User: Which surface of the target does this minibinder cover? The target is the bacillibactin transport regulator from Solibacillus, or possibly one domain of it.

Target sequence: MNGLRNAELVDKVVILVEKYSVHGYCLALVEEIIADEYPNYNMIFQQQVGMPVNEYITKVRLHKAEGLLEDTEMDFKEISKMIGMNGYFEFTQLFKRFHGVTPVDYRNQLHKQG

Starting binder, 80 residues: MRARRVEKLAEFFAENAERMGDNKDRVFYAFLEILKAGSPAVFYRIAERYAASDDPRDRELARLMREHKGFVEELLAALQ

A model of the two together, with the target as the first chain:
């Protein structure tokens, strides 16, 4: 029973994040919808997914940034705004942490292969 | 019930984010506070506070709140 309830929680959070990740309010939205039914949702999500909800939101945002870097010539300030981040500096640091390279280097590597 | 109303709020803001500019998240948070309070009186108190601010971003926030007041009132009425 707890396993089914935990899977249900994960599914609900994943759906919300997939739909709203690019909005700055995404984390607040998850809390307001989920916490009443699942007060320990962040602990359970971390156990099941391997990271807390805020980090999962960041991961999803950065995957969307990859697509923008690949498919467009959009500048990095504009990308950071489109994916719901607070600014260029935060975007650059988090992108490097998750991907091992800066957004500049990532885009340059794509152009070399292309 | 509250979760469903919060989802409607999020859907509205996702659809209208471009028109709200740099204040879009702040308008969301203001309306969320009003929805959680469950009272139209809270709307006026918050909007008046922002309208009186020395910060032009706060005054624009108040303007956006008033522009979309009808939507929030509909959500509050549905809580009845």

Reply: It covers a largely helical patch, running from target K19 and Y20 through a loop at H23 and G24 to Y25, L29, E32 and I33. The binder meets this patch with its first two helices. All structures and outcomes here are computed predictions, and none comes from a laboratory measurement.

User: Taking the start as the working design, what happens with the binder swaps D25->L and K36->N?

Reply: This mutant ranks far worse. Both positions lie in binder helix 2, where D25 rests against target G24 and hydrogen-bonds to its backbone, and K36 forms a salt bridge with target E32. Leucine's side chain cannot hydrogen-bond and asparagine has no charge. The mutant has no reliable placement on the target, and either swap could be responsible.

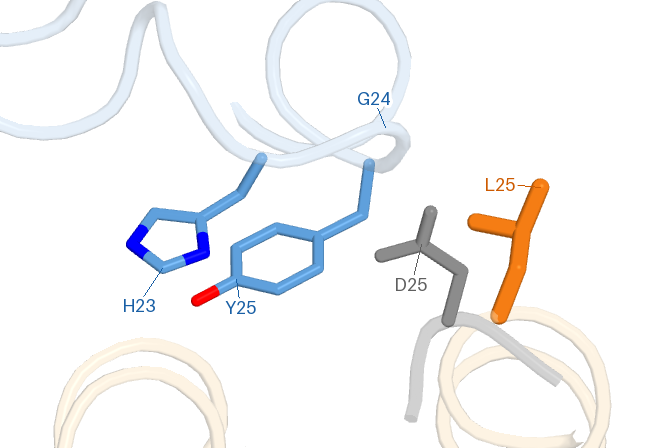
Binder D25->L beside target H23, G24 and Y25, with the old side chain gray, the new one orange and target residues blue. In every panel, a dashed line is a polar contact in that particular model; some don't hold up in repeat predictions, and the text doesn't count them.

User: What about E11->A with D25->V?

Reply: The modelled interface deteriorates sharply. Alanine gives up the salt bridge from E11, in binder helix 1, to target K19, while valine cannot reproduce the aspartate's hydrogen bond to target G24. No dependable complex emerges, and the effects of the two swaps cannot be separated.

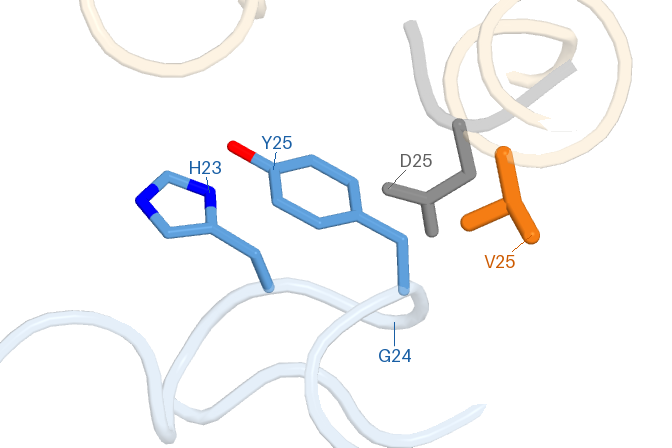
Binder D25->V with target H23, G24 and Y25.

User: How does A10->L do on its own?

Reply: It underperforms badly in silico. Binder A10, in helix 1, nestles against target Y20 and L29, and its backbone hydrogen-bonds to target Y25. Leucine's contacts are too uncertain to describe, but the helix passes so close to the target here that a larger side chain probably has no room.

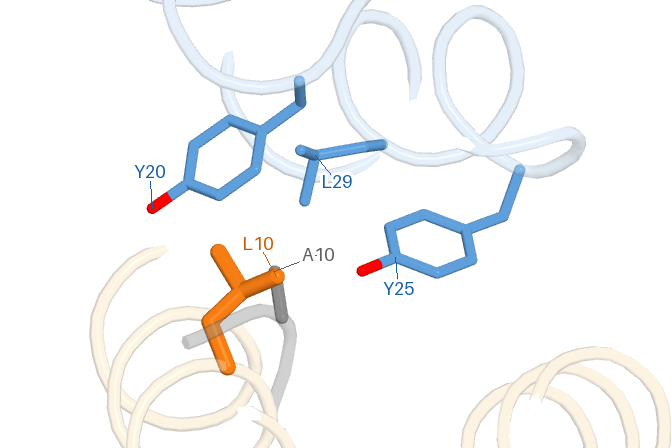
Binder A10->L among target Y20, Y25 and L29.

User: And A10->I together with A14->W?

Reply: The pair ranks far below the working design. Binder A14 sits one turn beyond A10, touching target Y20 and H23 and making its own backbone hydrogen bond to target Y25. With both alanines enlarged, the prediction settles on no clear arrangement. Crowding at position 10 could be enough to explain that, so this says little about position 14.

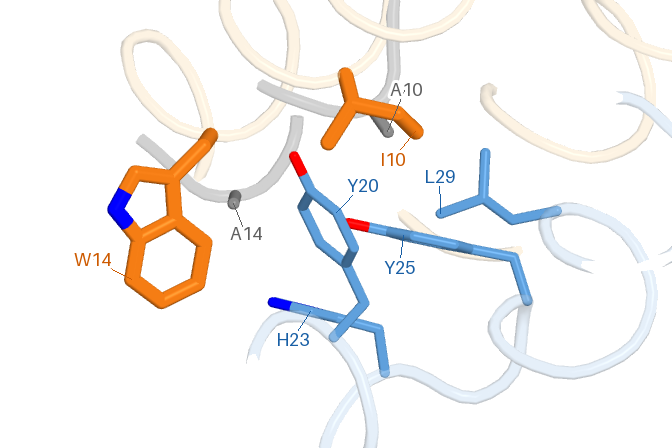
Binder A10->I and A14->W with target Y20, H23, Y25 and L29.

User: What do D25->S and L32->Y do?

Reply: They cause a large deterioration of the modelled interface. Serine can hydrogen-bond, but it is shorter than aspartate and uncharged, so it may hold the target G24 backbone poorly. Farther along binder helix 2, tyrosine puts a large ring where L32 lies against target E32. The mutant's placement is uncertain, and either change may contribute.

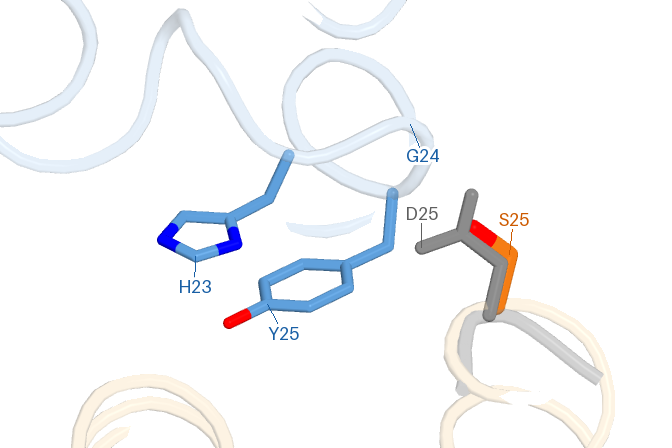
Binder D25->S, overlaid on the working design's pose, near target H23, G24 and Y25.

User: What is the result of D25->W alone?

Reply: A far worse ranking. Tryptophan replaces a small carboxylate, well suited to accepting a hydrogen bond from the target backbone at G24, with a bulky ring. Changing binder D25 is thus enough to leave no credible docking, perhaps through the missing bond, the added bulk or both.

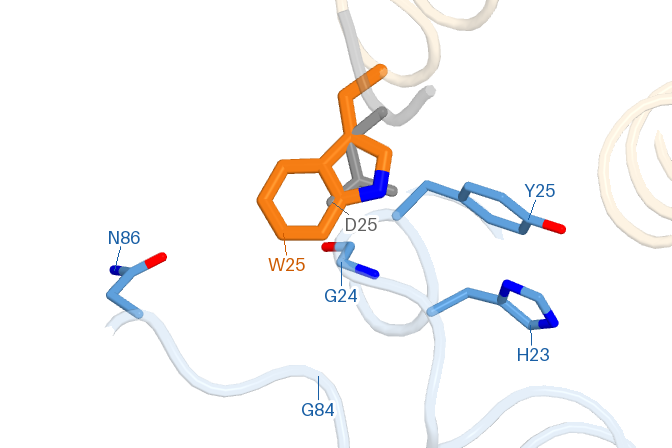
Binder D25->W with target H23, G24, Y25, G84 and N86.

User: How about A10->G?

Reply: The modelled interface improves. Glycine gives up alanine's contacts with target Y20 and L29 but keeps the backbone hydrogen bond to target Y25. Meanwhile, binder V6 and F28 gain contact with target L29, and the backbone of binder E11 gains a hydrogen bond to target Y20.

Glycine usually costs a helix some stability, but removing the methyl group here seems to let the binder settle closer. That also fits the poor showing of the leucine and isoleucine mutants. A10->G enters the working design.

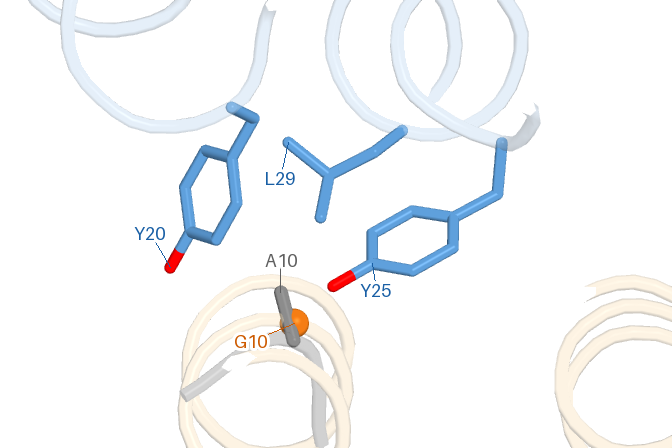
Binder A10->G facing target Y20, Y25 and L29.

User: With G10 in place, what does D25->L do?

Reply: It underperforms the new working design by a wide margin in silico. Binder D25 now hydrogen-bonds to the backbone of both target G24 and Y25, whereas the leucine mutant cannot be placed with any certainty. Leucine is close to aspartate in shape, which suggests that the polar group is what matters at this loop.

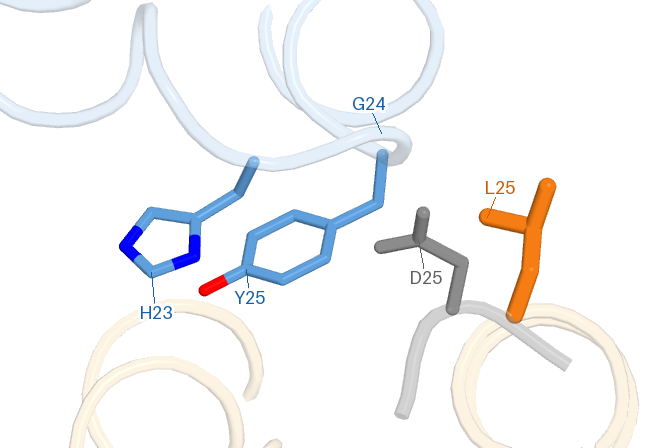
Binder D25->L next to target H23, G24 and Y25.

User: And F28->R?

Reply: That mutant ranks much worse. F28, in binder helix 2, lays its ring against target Y25 and L29. Arginine yields no trustworthy complex, plausibly because a flexible, charged side chain is a poor partner for this aromatic and aliphatic surface.

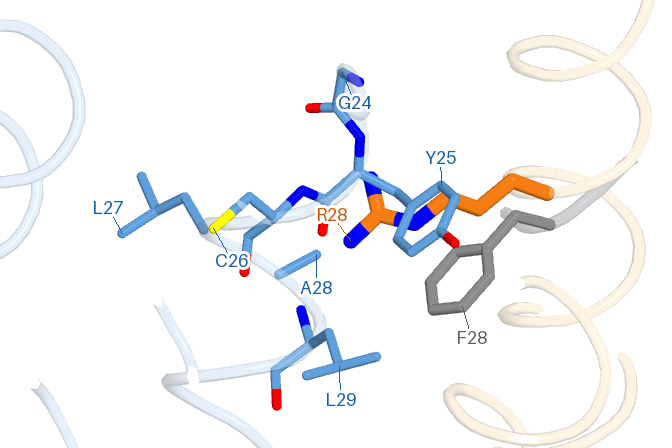
Binder F28->R, overlaid on the working design's pose, with target residues G24 through L29.

User: What about F28->Q?

Reply: The modelled interface again deteriorates greatly, leaving the binder's position unresolved. Glutamine is neutral, so arginine's charge is unlikely to be the whole explanation. Both swaps remove the hydrophobic ring that covers target Y25 and L29, the likelier common cause.

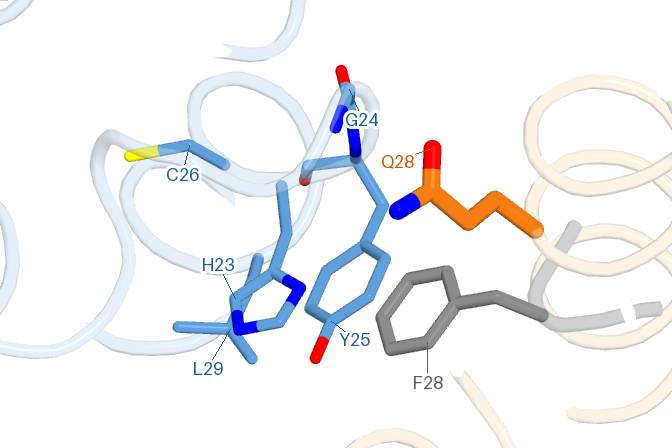
Binder F28->Q, superimposed on the working design's pose, with target H23, G24, Y25, C26 and L29.

User: How does A14->H fare?

Reply: It outperforms the working design in silico. With G10 present, binder A14 offers only its backbone hydrogen bond to target Y25. Histidine keeps that bond, leans against target K19 and Y20, and hydrogen-bonds to target H23. Its ring can both pack and make polar contacts, which appears to suit this partly polar edge.

Binder K24 also gains a hydrogen bond to target H23 and contact with H23 and Y25, although binder E11 loses its salt bridge to target K19. The working design now carries G10 and H14.

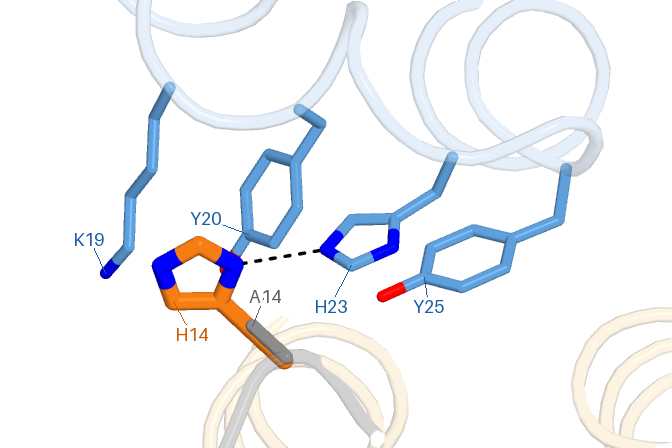
Binder A14->H with target K19, Y20, H23 and Y25.

User: What happens with F28->W plus L32->N?

Reply: The combination ranks far worse. Tryptophan stays aromatic but may be too large for phenylalanine's place against target Y25 and L29. Asparagine replaces the nonpolar side chain that binder L32 rests on target E32. Without a reliable structure or either swap tried alone, the cause stays open.

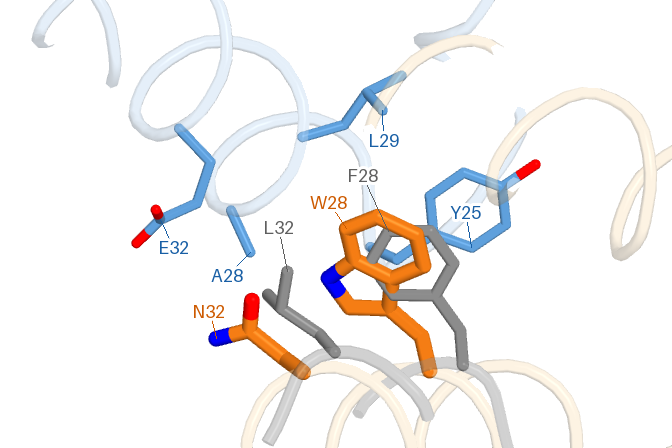
Binder F28->W and L32->N, overlaid on the working design's pose, with target Y25, A28, L29 and E32.

User: And R5->L with F13->V?

Reply: Together they improve the modelled interface. Both are in binder helix 1. Position 5 makes no persistent contact with the target as either arginine or leucine, while valine at 13 touches target Y25, as phenylalanine does.

Elsewhere, binder E11 regains its salt bridge with target K19, and binder K24 adds a hydrogen bond to the backbone of target V22. Binder K24 loses contact with target Y25, as does binder Y29 with target A28. A smaller residue at 13 may ease the fit, or leucine may affect the binder's own fold, but neither swap can be credited alone. Both join the working design.

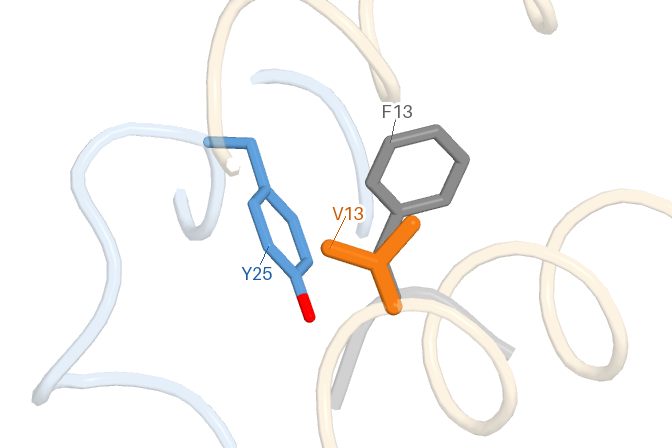
Binder F13->V beside target Y25.

User: What does A3->V change?

Reply: The ranking is essentially unchanged. Near the start of binder helix 1, either residue touches target I33. With valine, binder V6 loses contact with target L29 and I33, so the extra bulk brings no evident benefit. The working design keeps A3.

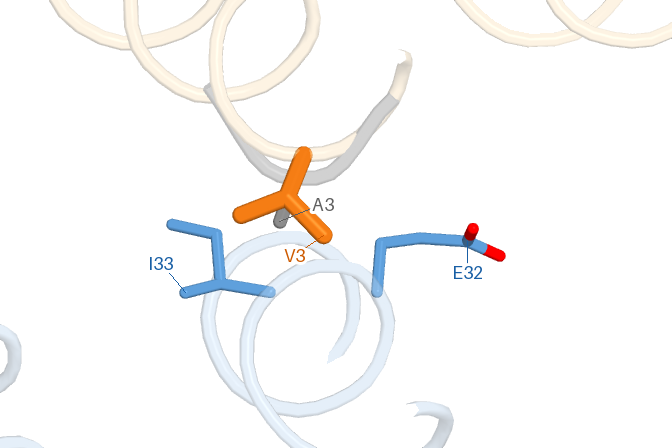
Binder A3->V near target E32 and I33.

User: How about G10->K?

Reply: This mutant underperforms severely in silico. Binder G10 brings its backbone within hydrogen-bonding reach of target Y25, while lysine gives no convincing docked structure. A long, charged side chain probably cannot fit there, in line with the other large residues tried at this position.

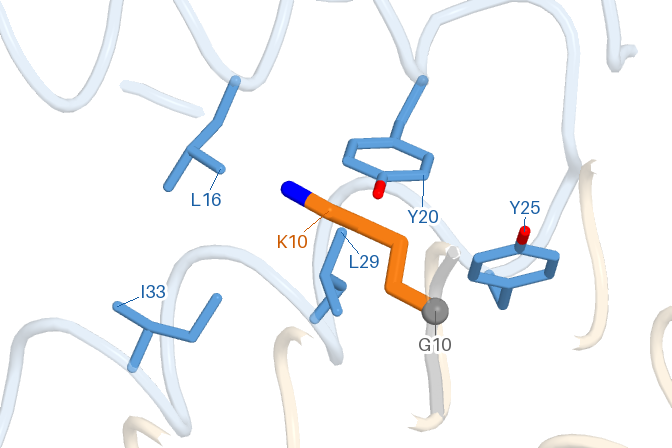
Binder G10->K, overlaid on the working design's pose, among target L16, Y20, Y25, L29 and I33.

User: And V13->W?

Reply: It ranks far worse than the working design. Tryptophan still touches target Y25, but binder G10 loses its backbone hydrogen bond to that residue. Binder K24 also loses its hydrogen bond to the target V22 backbone and its packing against target H23. The large ring may prop the surfaces apart, preserving its own contact at the expense of others.

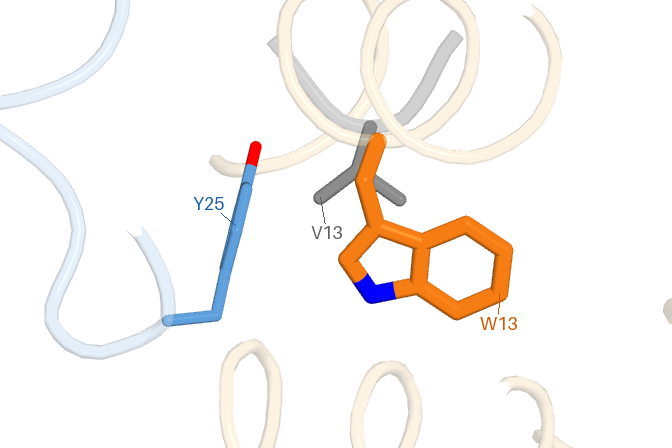
Binder V13->W beside target Y25.

User: Which design ranks best overall?

Reply: The one carrying R5->L, A10->G, F13->V and A14->H. It ranks far better than the start, and its interface is predicted with confidence.

Its sequence: MRARLVEKLGEFVHENAERMGDNKDRVFYAFLEILKAGSPAVFYRIAERYAASDDPRDRELARLMREHKGFVEELLAALQ

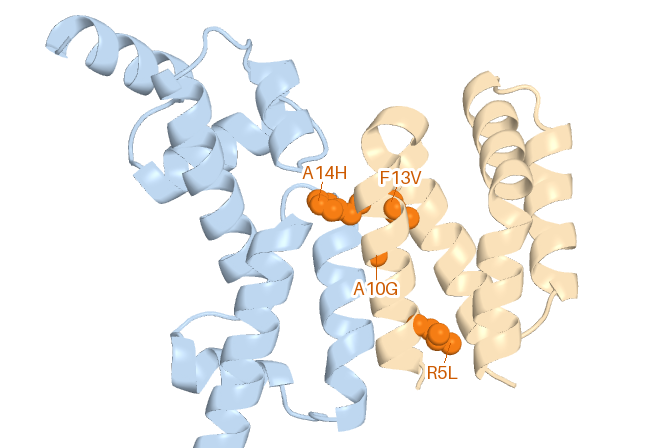
The whole final complex, with the target pale blue, the binder pale orange and side chains that differ from the start as orange spheres.

User: So what does this target want from a binder?

Reply: The predictions favor a close fit around target Y25. On binder helix 1, that means glycine at 10 and histidine at 14, where the ring reaches target K19, Y20 and H23. Compact valine suits position 13, though its gain appears only alongside L5. On binder helix 2, they favor aspartate at 25 for the target G24 backbone and phenylalanine at 28 for target Y25 and L29.

Around that core, binder A3, V6 and E7 cover target I33, binder K24 and Y29 hydrogen-bond to the target loop, and binder L32 rests on target E32. Salt bridges link binder R2 and K36 to target E32, binder E11 to target K19, and binder D22 to target K81, though no mutant isolates their worth.

The predictions argue against large side chains at binder position 10, tryptophan at 13, giving up the aspartate at 25, and polar replacements for the phenylalanine at 28.